# Fitting a helical minibinder to the strands of a nucleotidyltransferase

The site on this Microbacteriaceae nucleotidyltransferase poses a problem of mixed chemistry. Its strands carry aliphatic and aromatic side chains alongside arginines, while its loops are largely acidic. A helical partner has to match that shape and compensate any polar group it takes away from water.

The target sequence is: MTTLIEPDIVALWLVDEVPVRLVWRGERWRASDVPTRIGSRPEDLWHPALTHPVEPWTGWRLQATSARGETLMFEVRQAGDGAWHLLRAFD

The starting minibinder, 92 residues long, is: PSIAEWAERLVRRLEELPPEERRRLLEESRPFLTSPEILDRAFEEAFDVLVRFIAEAQAAGDRKKARKLATIHGEVNETFGRFRREFRAAAQ

Predicted complex (target, then binder):
Amino acid sequence: MTTLIEPDIVALWLVDEVPVRLVWRGERWRASDVPTRIGSRPEDLWHPALTHPVEPWTGWRLQATSARGETLMFEVRQAGDGAWHLLRAFD
Amino acid sequence: PSIAEWAERLVRRLEELPPEERRRLLEESRPFLTSPEILDRAFEEAFDVLVRFIAEAQAAGDRKKARKLATIHGEVNETFGRFRREFRAAAQ
């Protein structure tokens, strides 16, 4: 059973362009692994429906742990208006 | 005012402004951020205020306000990130 997950707004704290903390659903999470960028170089994500390449490196995947000790994987992206959105959260 | 009070005032001012004026206000904060330590504290305080305001807007069901605040959060991240890079470059 797949639950529809609406994109949530997340707040990210980045140091040297790397996320180190995030806030989601009012809870604070700290990165607990080395975050990796998600997205692509133009050649990797070109799509026939697009008239130009997709912007590279528009998001992050990171493991983060809450103060309560819960650990999840987060995939987040930055929208064109600068807001960060959660793509997925999973264990 | 303390850094925490300064940060709250900054975010409340940003909330009232259109995008171009927000950009200008953020640039005008640079002279007050005199060291990397002060910059990081100021950013942490502004981050905490924005998190609280976003949560309040979401609880009120005000999706438009929550989205505006999320956009402001991204702008603060970008601008303060640039300030941090400037400090690193100056230290090399």

All structures and binding effects described here are computed predictions, and none has been measured. Each design is compared with the parent sequence, meaning the best one found up to that point.

## E44->G and I54->V

Both replacements fall in binder helix 3. The starting binder has no reliably modelled placement on the target, so neither old residue has assignable contacts. The predicted effect is negative, and the pair is dropped. Glycine may destabilize the helix, but its effect cannot be separated from that of the smaller valine.

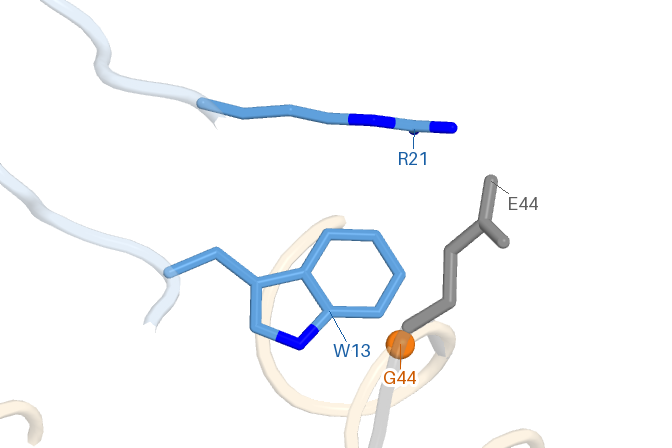
Binder E44->G is shown with target W13 and R21, with the old side chain gray, the new one orange and target residues blue. Each close-up shows one of several predicted models, with close polar atoms joined by dashes; the description keeps to bonds found in a majority of the models.

## T79->S

In binder helix 4, T79, whose partners are unknown, loses a methyl group and keeps its hydroxyl. This is predicted to be neutral. The placement remains uncertain, and threonine stays.

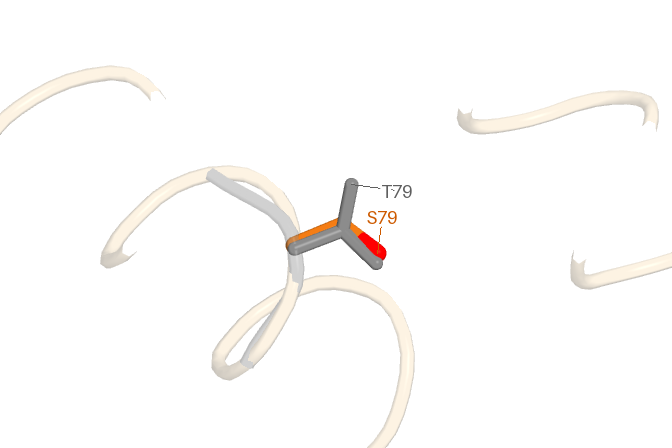
Binder T79->S has no target residue close enough to draw.

## E44->V

Binder E44, still without defined contacts, now changes alone to a nonpolar, beta-branched residue. The replacement is predicted to weaken binding and is not kept. Lost charge or valine's modest helix propensity could be responsible, but there is no dependable complex to distinguish them.

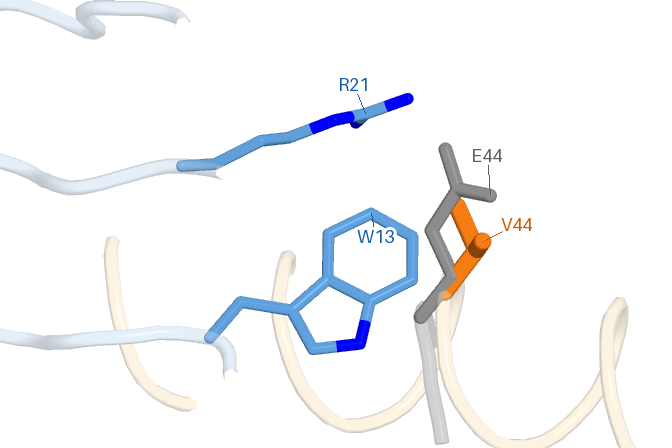
Binder E44->V appears with target W13 and R21.

## E44->V and N77->I

The same valine is paired with an isoleucine in binder helix 4, replacing polar residues of undetermined role. This design is expected to hurt binding and is set aside. Its docking is unresolved, and since E44->V is unfavorable alone, we learn little about isoleucine.

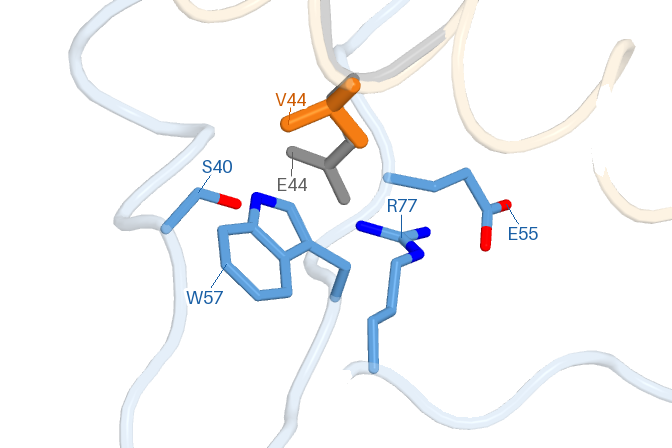
Binder E44->V is drawn with target S40, E55, W57 and R77, with the old binder laid onto the new pose.

## F43->W and A70->V

These replacements enlarge binder F43 in helix 3 and A70 in helix 4, neither of which can be located against the target. The combination is predicted to be deleterious, so the parent sequence stands. The added bulk may be hard to accommodate, though no trustworthy structure shows where.

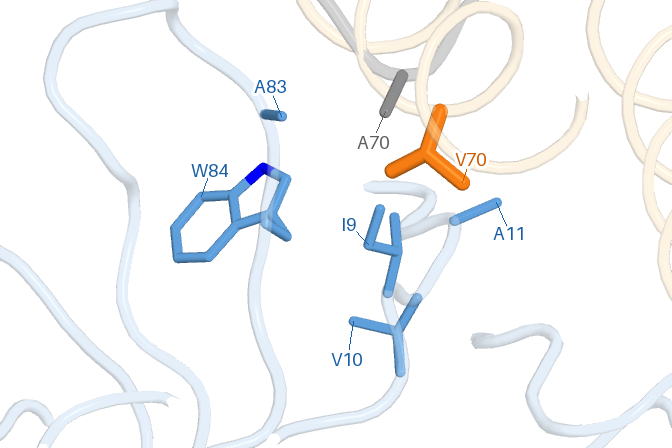
Binder A70->V is shown with target I9, V10, A11, A83 and W84.

## E44->D and V51->I

Within binder helix 3, an acid shortens and an aliphatic side chain lengthens, again without known contacts. The predicted effect is negative, and both are discarded. Charge is conserved, which suggests that shape or helix stability matters, but the binding geometry remains unsettled.

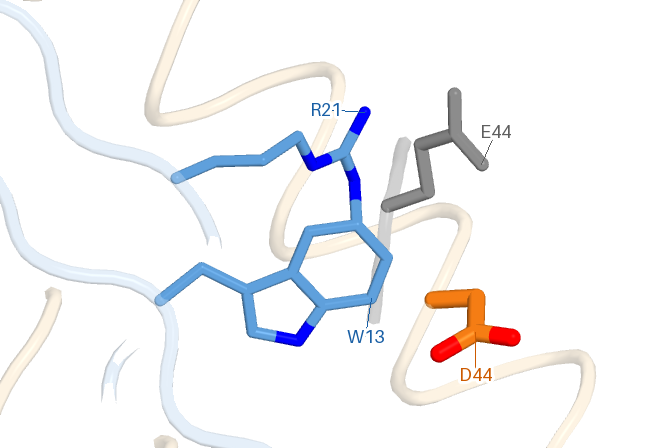
Binder E44->D appears with target W13 and R21.

## F43->L and R63->G

The binder gives up an aromatic ring in helix 3 and a positive charge in helix 4, neither with an established partner. Binding is predicted to weaken, and the design is dropped. Either loss could matter, as could glycine's flexibility, and the uncertain model cannot decide among them.

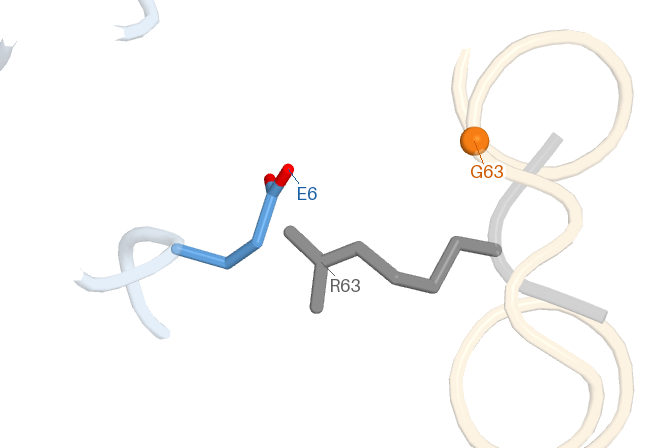
Binder R63->G is drawn with target E6.

## R67->L and G74->M

Hydrophobic side chains replace R67 and G74 in binder helix 4, whose surroundings on the target are undefined. The pair is expected to hurt and is not retained. No convincing placement emerges, so contacts offer no explanation.

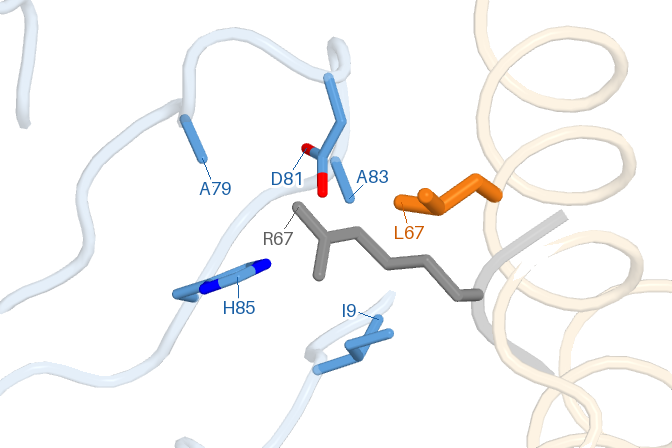
Binder R67->L is shown with target I9, A79, D81, A83 and H85.

## F32->L

Binder F32, in helix 2 and without assignable contacts, becomes a smaller hydrophobic residue. Predicted binding is essentially unchanged. The docking is still ambiguous, and the starting binder remains the parent sequence.

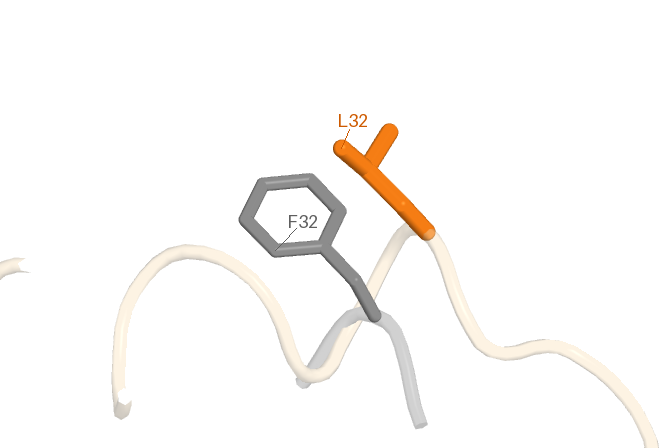
Binder F32->L is shown with no target residue near enough to include.

## H73->N

In binder helix 4, the imidazole of H73, which has no defined partner, gives way to a smaller amide. This is predicted to strengthen binding greatly, and the design becomes the parent sequence.

The binder now takes a well-defined position, with N73 resting against target A11 and hydrogen bonding to the backbone of target L12. Asparagine's amide can both donate and accept hydrogen bonds, which suits exposed strand backbone. It probably fits at a spacing where the bulkier histidine cannot make the same interaction.

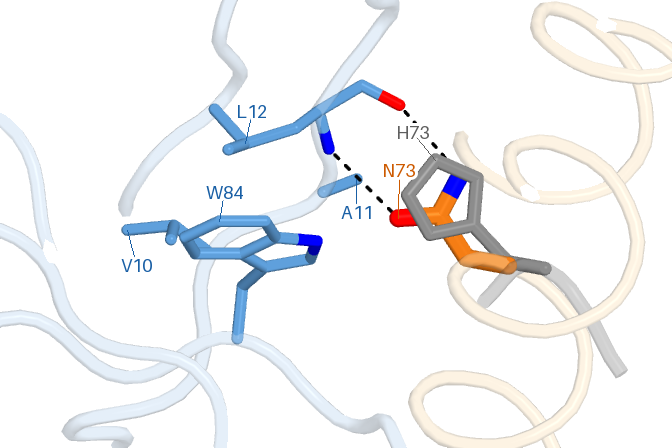
Binder H73->N appears with target V10, A11, L12 and W84.

## E44->D and I54->Q

In the new parent sequence, binder E44 lies against target W13 and forms a salt bridge with target R21. Farther along helix 3, I54 just grazes target A11. Replacing both is predicted to be strongly deleterious, and neither change is kept.

The defined placement is lost. Aspartate, one methylene shorter, may be unable to cover the indole and still reach the arginine, although the polar glutamine could also contribute.

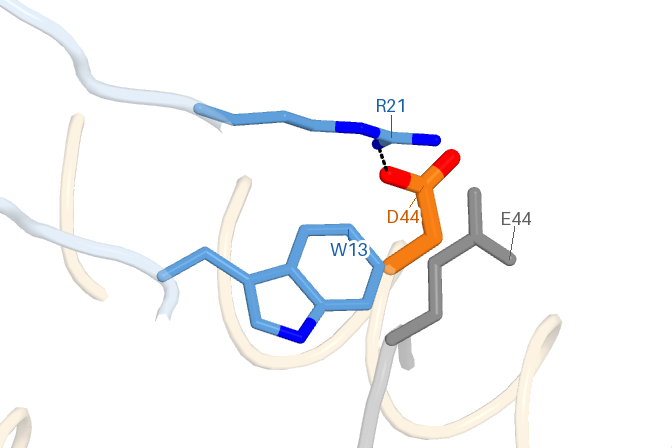
Binder E44->D is drawn with target W13 and R21.

## F32->L alongside N73

The helix 2 replacement returns, now in a complex where binder F32 makes no persistent contact with the target. The predicted effect is neutral, and phenylalanine is retained. Leucine finds no steady partner either, consistent with a position outside the interface.

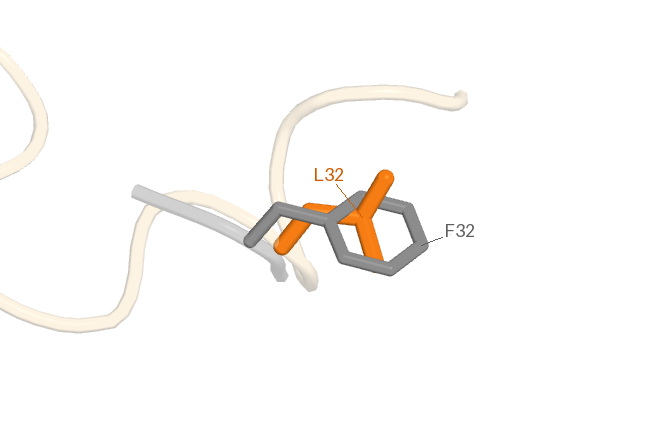
Binder F32->L has no target residue within drawing distance.

## R67->K and T71->V

In binder helix 4, R67 forms a salt bridge with target D81 and leans on target H85, while T71 touches and hydrogen bonds to that same D81. The double replacement is predicted to be neutral and is not carried forward.

Binder K67 preserves the salt bridge and now lies against target A83, while V71 stays in contact with D81 without the hydrogen bond. The hydroxyl therefore seems dispensable while the charge pair survives, though the two replacements might offset each other.

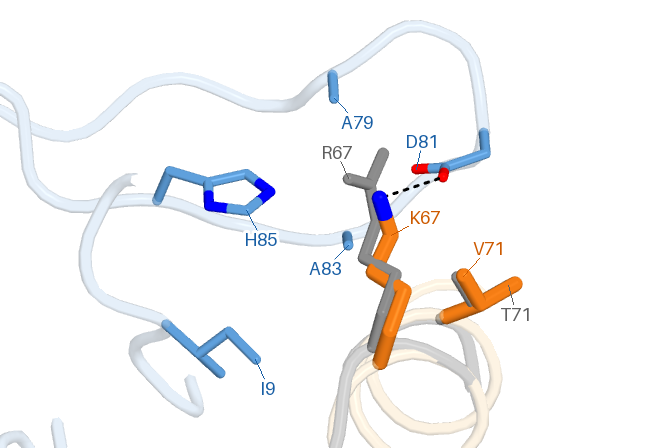
Binder R67->K and T71->V appear with target I9, A79, D81, A83 and H85.

## Q58->M and N77->F

Binder Q58 in helix 3 has no lasting target contact, whereas N77 in helix 4 hydrogen bonds to the backbone of target L12 and L14 and sits against L14. The predicted effect is strongly negative, and the parent sequence stands.

The binder can no longer be placed reliably. Phenylalanine is the likelier cause, since it puts a large ring where an amide closely approaches the strand, but methionine is not tested separately.

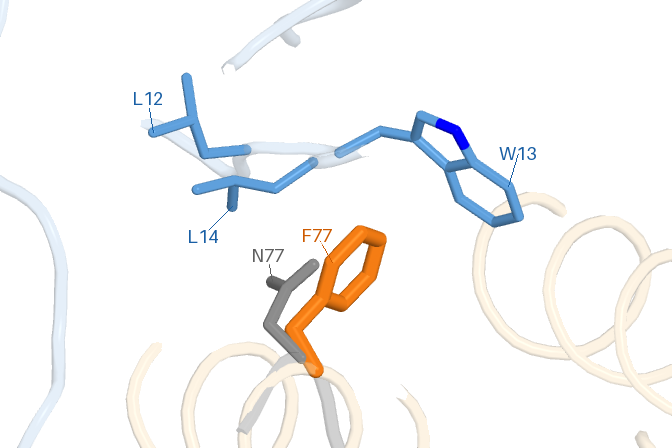
Binder N77->F is shown with target L12, W13 and L14.

## F53->R and N77->G

Here binder N77 loses the side chain that engages target L12 and L14, and F53, a helix 3 residue with no stable target contact, becomes arginine. The pair is predicted to be beneficial, and both join N73 in the parent sequence.

Neither new residue contacts the target consistently, and the gains appear elsewhere. Binder D40 makes a backbone hydrogen bond to target W13, binder F43 meets target L14, and binder R84 rests against target D16. Removing the side chain at 77 may let the helices settle more favorably, outweighing the lost hydrogen bonds. That would fit the unfavorable designs carrying isoleucine or phenylalanine there, but none isolates position 77, and R53 may share the credit.

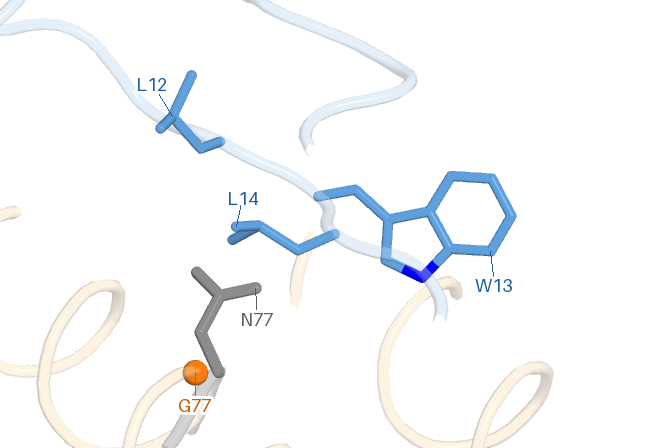
Binder N77->G is drawn with target L12, W13 and L14.

## G81->N

One turn farther along helix 4, binder G81 only brushes target E17. Asparagine here is predicted to weaken binding sharply, so glycine stays. The complex becomes poorly defined, perhaps because the helix passes too close to the target to leave room for this side chain.

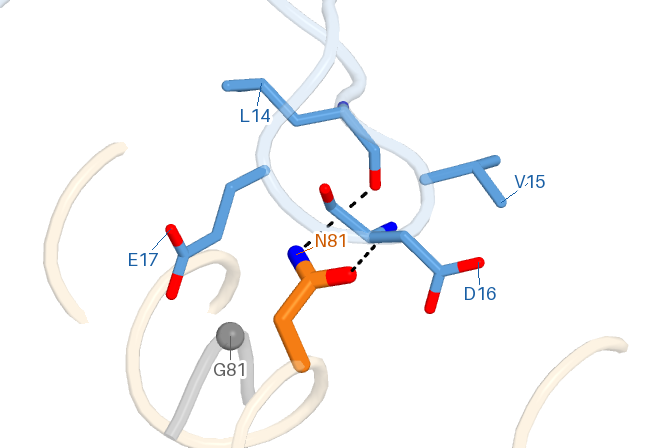
Binder G81->N appears with target L14, V15, D16 and E17.

## A70->N and T71->D

In helix 4, binder A70 sets its methyl group against target I9, and binder T71 touches and hydrogen bonds to target D81. These replacements are expected to hurt considerably and are discarded.

No reliable placement survives. Asparagine may crowd a nonpolar contact, in keeping with the earlier design containing A70->V, while aspartate probably repels D81. Repulsion would also explain why uncharged valine is tolerated at 71, but either replacement could dominate here.

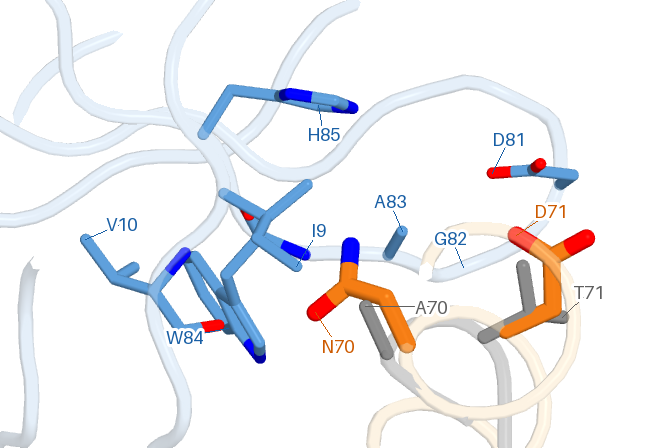
Binder A70->N and T71->D are shown with target residues including I9, D81 and H85, with the variant laid onto the earlier design's pose.

## F47->V

Binder F47 projects from helix 3 across target A11, L12, W13, R21 and V23. Its replacement by valine has a large negative predicted effect, and phenylalanine is kept. The docking becomes uncertain, most likely because a short, branched side chain cannot span the surface that the ring covers, even though it remains hydrophobic.

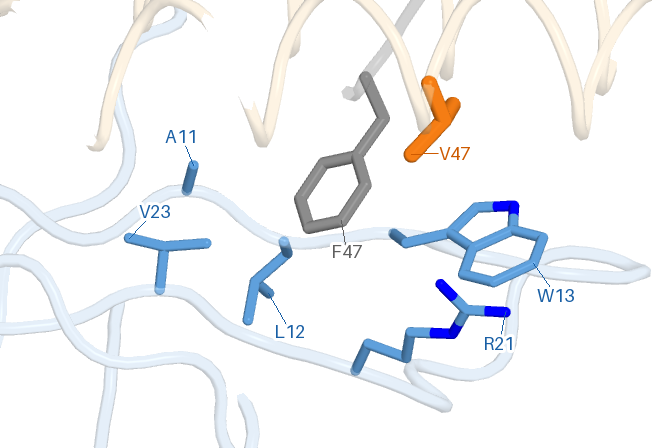
Binder F47->V is drawn with target A11, L12, W13, R21 and V23.

## D40->Y and E44->D

Both of these binder helix 3 acids engage target W13, D40 through a backbone hydrogen bond and E44 through packing, and E44 also pairs with target R21. The design is predicted to be highly deleterious and is not adopted.

The binder again loses its defined position. The shorter reach of D44 is a plausible cause, although a bulky tyrosine could also disturb the close approach at position 40.

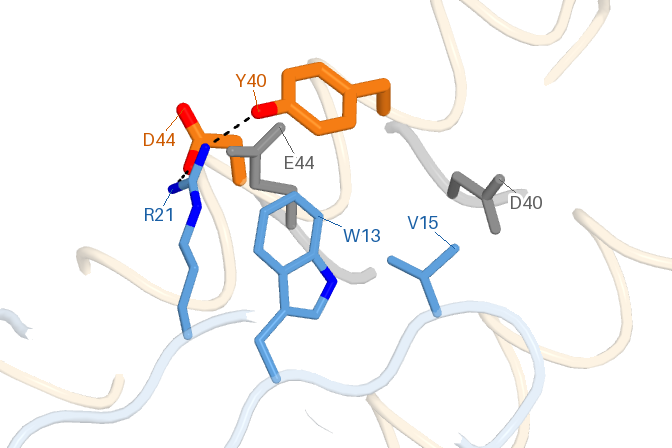
Binder D40->Y and E44->D appear with target W13, V15 and R21.

## The binder carrying F53->R, H73->N and N77->G

The best design overall is: PSIAEWAERLVRRLEELPPEERRRLLEESRPFLTSPEILDRAFEEAFDVLVRRIAEAQAAGDRKKARKLATINGEVGETFGRFRREFRAAAQ

It is predicted to bind far better than the starting sequence, and its interface, built from helices 3 and 4, is modelled with confidence.

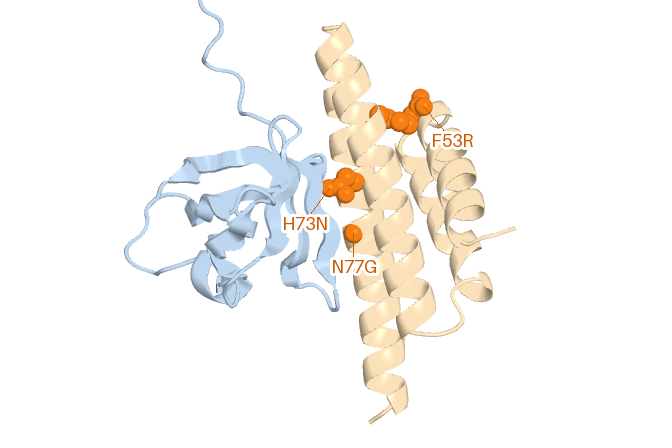
The whole final complex shows the target in pale blue and the binder in pale orange, with side chains that differ from the start as orange spheres.

## What this target wants from a binder

The predictions favor a compact amide at binder position 73, hydrogen bonded to the backbone of target L12, and a broad aromatic side chain at 47, covering the strand surface around target W13 and V23. Single replacements support both. Binder F43 and V51 extend the nonpolar contact, while E44 has the length to lie along target W13 and pair with R21, which binder D48 also engages.

Where helix 4 passes the target, small residues are favored: alanine at 70 and glycine at 77 and 81, although only 81 is tested alone. Facing the acidic loops, the modelled binder presents positive charge. Its R63 pairs with target E6, R67 with D81, R85 with E17, and R88 with D16 and E17, while its R84 rests against D16. Lysine at 67 together with valine at 71 appears equally acceptable.

The predictions argue against shrinking binder F47, shortening or neutralizing E44, and putting asparagine at 81. With less certainty, because the evidence comes from paired replacements, they also disfavor bulk at 70 or 77 and an acid at 71 facing target D81.